Mutating a minibinder against cgr11

The target was cell growth regulatory protein cgr11 from Reduviidae, possibly a single domain of it.

Target sequence: MKTFEFGSTNLYLILFRNVKNTKSLLDIILSSKSESEYALIRVKYICDPFQIAIAGGKSLLAKQNSRMVTKNVYTELLFNLSTTKNITKSLKTFGVEKDDTDLILAHFGNEISLKKVVALIDGEQVEWTELSQINNLDEINRCYNINKQEMSVTNLLDSVVTRIAIKNLD

The site was mostly helical, with a strand and loop along one edge. It offered nonpolar residues such as Phe4, Phe6, Phe50, Ile54, Leu61, Val161, Ala165, Ile166 and Leu169, alongside the charged Asp48, Lys58, Arg67, Asp158 and Asp170. The starting design, a 78-residue minibinder, met it mainly through helices 3 and 4, the loop between them and the beginning of helix 1.

Starting binder sequence: MSQRERMEEIARKMAKLSDEKLEEIIEEALKLADKAIVKTFVEEGKKAGVKLSVIVAATKRVFADNEELVETAERLVS

Predicted starting complex, target first:
Amino acid sequence: MKTFEFGSTNLYLILFRNVKNTKSLLDIILSSKSESEYALIRVKYICDPFQIAIAGGKSLLAKQNSRMVTKNVYTELLFNLSTTKNITKSLKTFGVEKDDTDLILAHFGNEISLKKVVALIDGEQVEWTELSQINNLDEINRCYNINKQEMSVTNLLDSVVTRIAIKNLD
Amino acid sequence: MSQRERMEEIARKMAKLSDEKLEEIIEEALKLADKAIVKTFVEEGKKAGVKLSVIVAATKRVFADNEELVETAERLVS
């Protein structure tokens, strides 16, 4: 588990494998509308939990300043992970599919609210060191438009963080 | 010059700055932004192995919709 302290709230990131109830978890999100209590992030495009933390902190700032472009802080997080301004495409890219068995739980709250959310997941909580076994470096590079020349002179996380940060400046 | 072009130039200049100068820029950012989010980006970015110049540039860009913050960043990297 990784925890990021954002003042009045924490962001909790948990890597899960062998999840058996992804469809049910998505159904809860859809039934909650704008009151969703978590996001489920597709692992394929994630190189480090800090990548999600940048998008998450950006989402909290948008909420605090009444500048969100999506319905809630979790859809905003998925949008802010993306390099596109297309909301639907962003949610399809970074949100899990119904049959996905590996996923990242994202929750804004405290330890009490986190326990309630974790109890919904029928799967294995694993160490973040397992991320490299289930992500895809080629898909990350393609998703963030990182070419071979850039890869030779920068580390991947630096490149990804930069792209997330500059998205809304055009 | 567009906002994107301004922030790209700031990032290029930050990549050339010493760690000491980058810490000064962090202190100025704390005056203009939510201290908890800035502090967490800096601390956790360092733990993740992100270059300090990238962390500082990303923090400033997250607040870039504020023209005052952009002007302050331009001044600090001059």
């Amino acid at each position: 588990m990784k925890t990021f302290e954002f003042g009045s709230t924490n962001l909790y990131l948990i890597l899960f494998r062998n999840v058996k109830n992804t469809k049910s978890l998505l159904d809860i999100i859809l039934s909650s509308k704008s009151e969703s209590e978590y996001a489920l992030i597709r692992v394929k495009y994630i190189c480090d939990p800090f990548q999600i933390a940048i998008a998450g902190g950006k989402s909290l700032l948008a909420k605090q300043n009444s500048r969100m472009v999506t319905k809630n802080v979790y859809t905003e997080l998925l949008f802010n992970l993306s390099t596109t301004k297309n909301i639907t495409k962003s949610l399809k890219t970074f949100g899990v599919e119904k049959d996905d068995t590996d996923l990242i739980l994202a929750h804004f709250g405290n330890e009490i609210s986190l326990k309630k959310v974790v109890a919904l997941i029928d799967g294995e909580q694993v160490e973040w060191t397992e991320l490299s076994q289930i992500n895809n470096l080629d898909e990350i590079n393609r998703c963030y438009n990182i070419n071979k020349q850039e890869m030779s002179v920068t580390n991947l996380l630096d490149s990804v963080v930069t792209r997330i940060a500059i998205k809304n400046l055009d | 010059m567009s906002q994107r072009e301004r922030m790209e130039e700031i990032a290029r200049k930050m990549a050339k700055l010493s760690d000491e100068k980058l810490e000064e820029i962090i202190e100025e950012a704390l005056k203009l932004a939510d201290k908890a989010i800035v502090k967490t980006f800096v601390e956790e970015g360092k733990k993740a192995g992100v270059k300090l110049s990238v962390i500082v540039a990303a923090t400033k860009r997250v607040f870039a919709d504020n023209e005052e913050l952009v002007e302050t960043a331009e001044r600090l990297v001059s």

All structures and outcomes here were computed, and no affinity was measured. Each candidate was made from the best design so far, called the reference, and compared with it. Mutations were always in the binder.

1. Predicted binding for the Val62Ile candidate was stronger than for the starting design. In helix 4, the valine had rested against target Lys58. Isoleucine kept that contact and also reached target Ile54 and Ala165, so its extra carbon probably filled nonpolar space that valine had left open. This candidate became the reference.

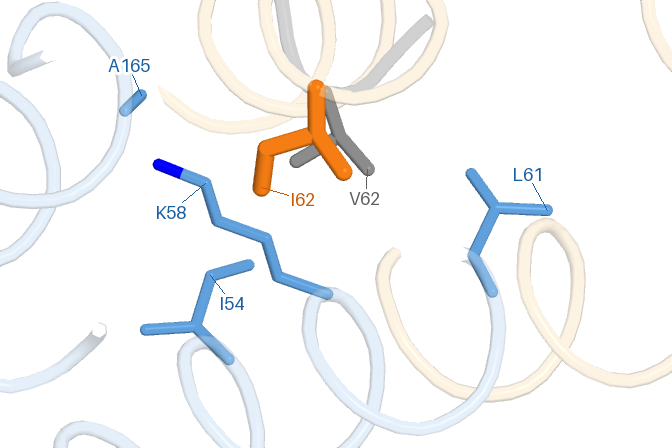
Val62Ile, with the old side chain in gray, the new one in orange, and target Ile54, Lys58, Leu61 and Ala165 in blue. Only one of the repeated predictions is pictured each time, with dashes for its possible hydrogen bonds; only those that persist from model to model count as bonds in the text.

2. When the binder carried Ala58Tyr, its computed affinity fell. The alanine, in helix 4, had only grazed target Val161 and Ala165. Tyrosine lay against target Phe50, Ile54 and Val161, but binder Ala36 lost its contact with target Phe6. Making room for the ring may have shifted the binder at a cost elsewhere, and alanine stayed.

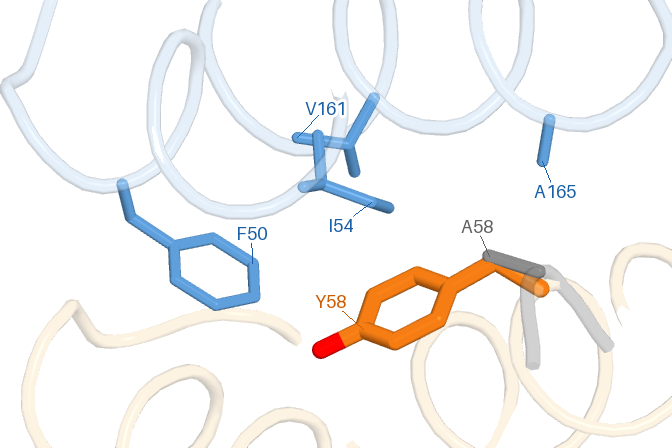
Ala58Tyr with target Phe50, Ile54, Val161 and Ala165.

3. The binder was altered by Gly45Leu, and its modelled grip loosened greatly. This glycine in helix 3 had just brushed target Phe50. The mutant could not be placed reliably on the target, so its contacts were uncertain. Most likely the helix passed too close to the target here to admit a bulky side chain. The mutation was dropped.

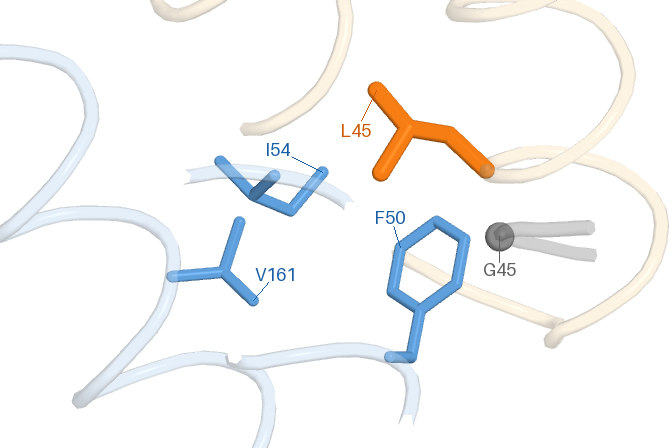
Gly45Leu with target Phe50, Ile54 and Val161.

4. Predicted binding for the Gly45Ile candidate was far weaker than for the reference. Again no dependable arrangement of the complex emerged. Isoleucine branches closer to the backbone than leucine, yet fared similarly, which suggested that the difficulty near target Phe50 was bulk of either shape. Glycine was retained.

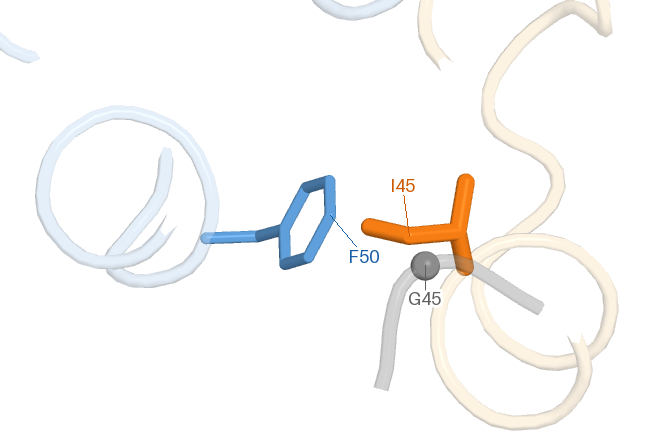
Gly45Ile, laid onto the earlier design's pose, with target Phe50.

5. With Val54Met in the binder, computed affinity fell sharply. The valine in helix 4 had sat against target Asp158 and Val161, whereas methionine kept only Asp158. A long, flexible side chain apparently could not reproduce the fit of a compact, branched one, although both were nonpolar. The reference stood.

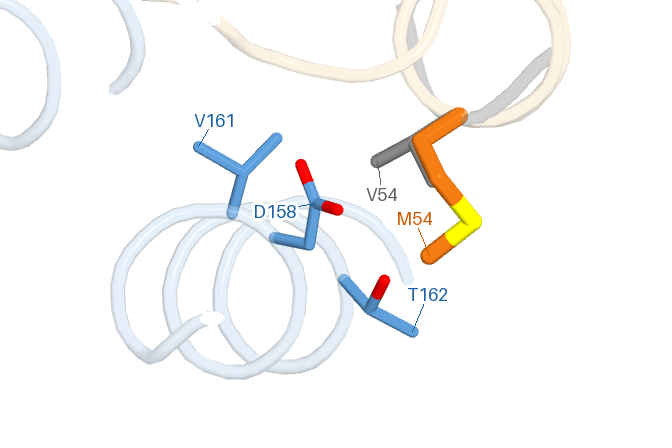
Val54Met with target Asp158, Val161 and Thr162.

6. Ile62Thr was introduced, and the modelled grip loosened. Threonine gave up the contacts with target Ile54, Lys58 and Ala165 and leaned on target Leu61 instead, while binder Arg61 picked up target Asn168. A shorter side chain bearing a hydroxyl probably suited this largely nonpolar spot less well. Isoleucine was kept.

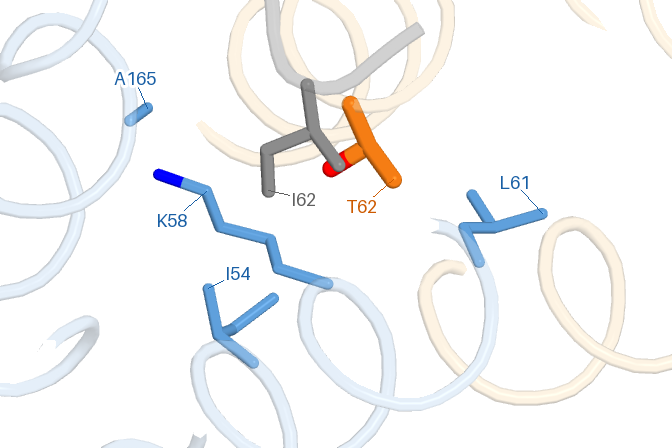
Ile62Thr with target Ile54, Lys58, Leu61 and Ala165.

7. Predicted binding for the Ala48Ser candidate was far stronger than for the reference. At the end of helix 3, serine preserved alanine's contact with target Phe50 and added a hydrogen bond to target Asp48. Elsewhere, binder Asp34 gained a hydrogen bond to target Gln64, and binder Lys51 stopped packing against target Asp158. The hydroxyl plausibly helped by giving the carboxylate a partner with little added bulk. This became the reference, carrying Val62Ile and Ala48Ser.

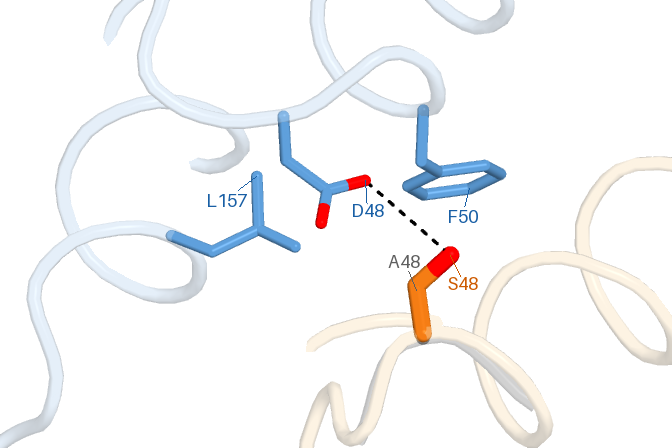
Ala48Ser with target Asp48, Phe50 and Leu157.

8. When the binder carried Leu32Lys, its computed affinity dropped steeply. Neither residue at this helix 2 position made a lasting contact with the target, so the contacts did not explain the result. One possibility was that a charge in place of leucine disturbed the binder's own packing. The mutation was discarded.

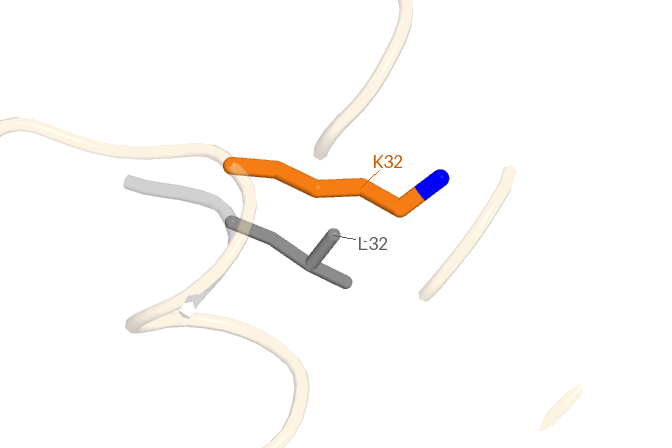
Leu32Lys, with no target residue near enough to be drawn.

9. The binder was altered by Lys47Glu, Ser48Ala and Val54Thr together, and its modelled grip loosened greatly. Position 47 in helix 3 had no persistent target contact before or after. Ala48 still touched target Phe50 but lost the hydrogen bond to target Asp48, and the bond from binder Asp34 to target Gln64 went too. Thr54 kept target Asp158 and added Val161. Undoing the serine probably contributed, given candidate 7, but the other mutations could not be judged separately. None was kept.

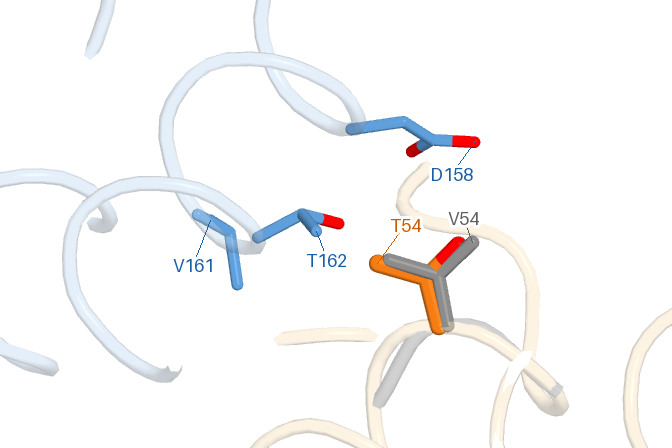
Val54Thr with target Asp158, Val161 and Thr162.

10. Predicted binding for the candidate with Met14Ile, Ser48Ala and Arg61Phe was stronger than for the reference. Position 14 in helix 1 engaged the target steadily in neither form, and the hydrogen bonds to target Asp48 and Gln64 were again lost. In helix 4, Phe61 covered target Ala165, Ile166 and Leu169 just as arginine had, while binder Arg4 gained target Ile166. An aromatic ring may have suited that nonpolar patch better than a charged side chain, but its effect could not be separated from that of Met14Ile. The new reference carried Met14Ile, Arg61Phe and Val62Ile, with alanine back at position 48.

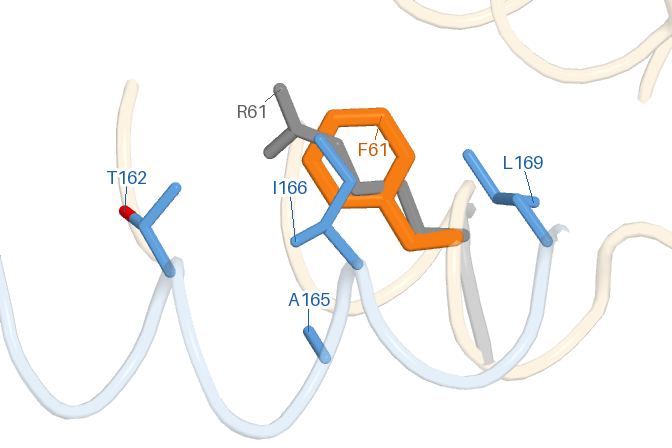
Arg61Phe with target Thr162, Ala165, Ile166 and Leu169.

11. With Arg4Glu, Glu8Ala and Ile62Leu in the binder, computed affinity fell sharply. In helix 1, the charge reversal removed a salt bridge to target Asp170, and positions 4 and 8 both let go of target Ile166. Leu62 kept target Lys58 but lost Ile54, Ala165 and a backbone hydrogen bond to Asn168. New packing elsewhere, on target Arg67, Asp158 and Val161, evidently did not compensate. Any of the mutations could have contributed, and all were dropped.

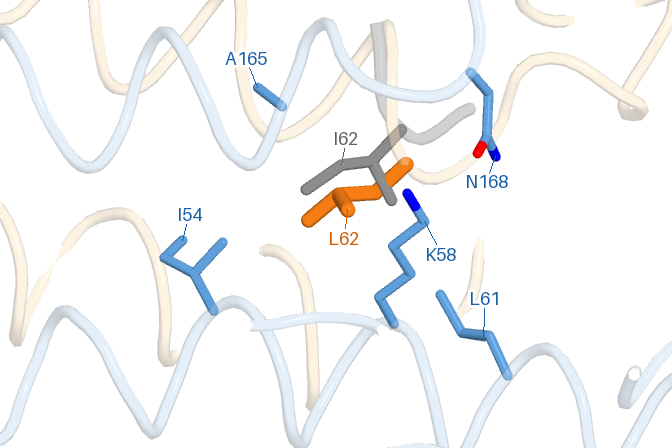
Ile62Leu with target Ile54, Lys58, Leu61, Ala165 and Asn168.

12. Ala36Gly was introduced, and the modelled grip stayed about as it was. The alanine in helix 3 had rested on target Phe6, while glycine only skimmed target Glu5, Phe6 and Gly7. That methyl group therefore seemed to contribute little. The reference was unchanged.

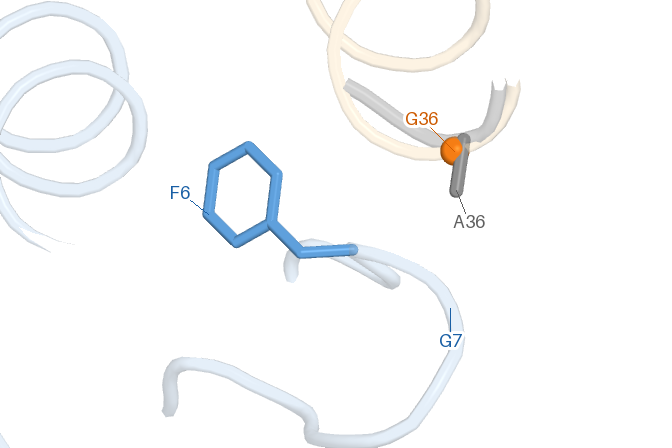
Ala36Gly with target Phe6 and Gly7.

13. Predicted binding for the candidate with Phe41Tyr, Gly45Thr and Lys51Leu was far weaker than for the reference. Phe41 in helix 3 had nestled against target Phe6, Ile54 and Gly57, and the backbone of loop residue Lys51 had hydrogen-bonded to target Asp158. The mutant's placement was too uncertain to read new contacts. Crowding at position 45 would agree with candidates 3 and 4, though a buried tyrosine hydroxyl or an altered loop might also have mattered. Nothing was carried forward.

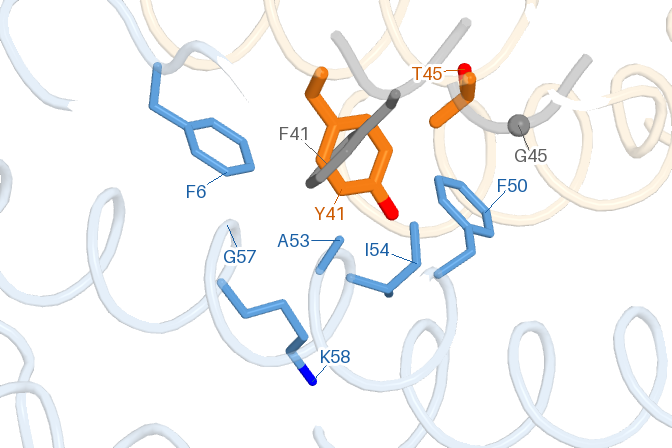
Phe41Tyr and Gly45Thr with target Phe6, Phe50, Ile54 and Gly57.

14. When the binder carried Val50Thr, its computed affinity held roughly steady. This loop valine had lain against target Phe50 and Leu157. The similarly shaped threonine made only glancing contact with them and with target Asp158, suggesting that close packing here was dispensable. Valine remained in the reference.

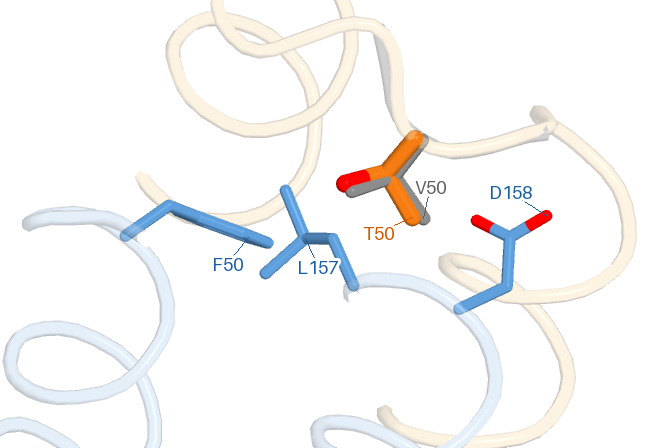
Val50Thr with target Phe50, Leu157 and Asp158.

15. The binder was altered by Ala48Leu, and its modelled grip loosened greatly. Leucine still touched target Phe50, and binder Lys51 and Val54 gained packing on target Asp158 and Val161, respectively. Farther away, binder Arg4 lost target Ile166, and binder Ile62 lost target Ala165 and its backbone bond to Asn168. The larger side chain may have tilted the binder away from that end of the site. Alanine stayed.

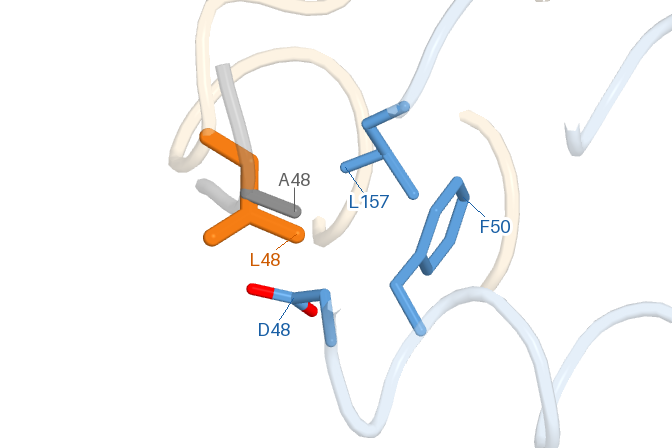
Ala48Leu with target Asp48, Phe50 and Leu157.

16. Predicted binding for the candidate with Lys47Glu, Ile62Thr and Asp65Glu was far weaker than for the reference. Position 47 still had no regular partner on the target, and loop residue 65 kept its salt bridge to target Arg67. Thr62 held target Lys58 but lost Ile54, Ala165 and the backbone bond to Asn168. Binder Arg4 also lost target Ile166, although packing was gained on target Asp158 and Val161. Ile62Thr had been unfavorable alone and probably contributed, but the other mutations may have added to the loss. The reference was retained.

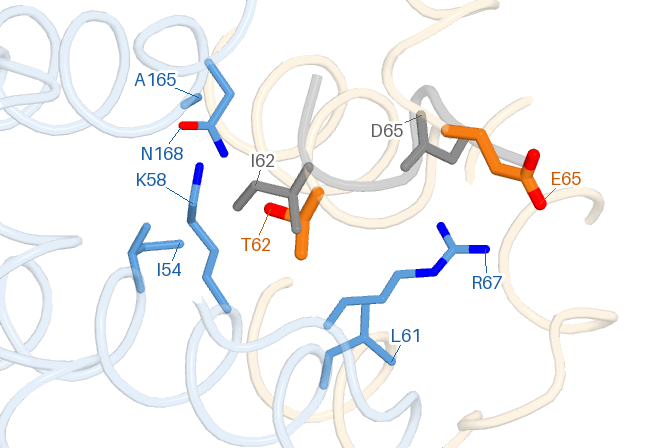
Ile62Thr and Asp65Glu with target Ile54, Lys58, Arg67, Ala165 and Asn168.

The best design overall was candidate 10, carrying Met14Ile, Arg61Phe and Val62Ile. Its interface was modelled with confidence, and its predicted binding was far stronger than that of the start.

Final binder sequence: MSQRERMEEIARKIAKLSDEKLEEIIEEALKLADKAIVKTFVEEGKKAGVKLSVIVAATKFIFADNEELVETAERLVS

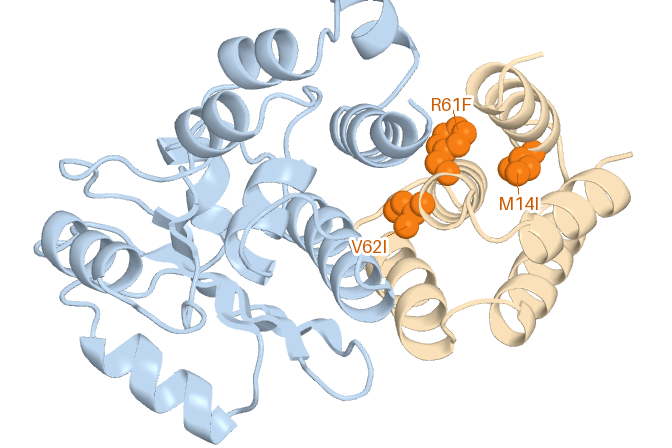
The final complex, with the target in pale blue, the binder in pale orange and the side chains that differ from the start as orange spheres.

Overall, the predictions favored a close nonpolar fit along binder helix 4. Isoleucine did best at position 62, reaching target Ile54, Lys58 and Ala165, and compact valine was preferred to methionine at 54. Phenylalanine at 61 covered target Ala165, Ile166 and Leu169, though its apparent benefit was seen only alongside Met14Ile. In helix 3, binder Ile37, Thr40, Phe41 and Glu44 covered the surface around target Phe4, Phe6 and Phe50, but none was tested alone. The best model also held salt bridges from binder Arg4 and Asp65 to target Asp170 and Arg67, respectively.

Elsewhere in the binder, the predictions favored small residues: glycine at 45, alanine at 58, and serine or alanine at 48. Serine won their direct comparison but was never tried in the final design. Positions 36 and 50 tolerated modest changes. The predictions argued against bulk at 45, 48 or 58, threonine at 62, and lysine in place of Leu32, even though that residue lay outside the interface.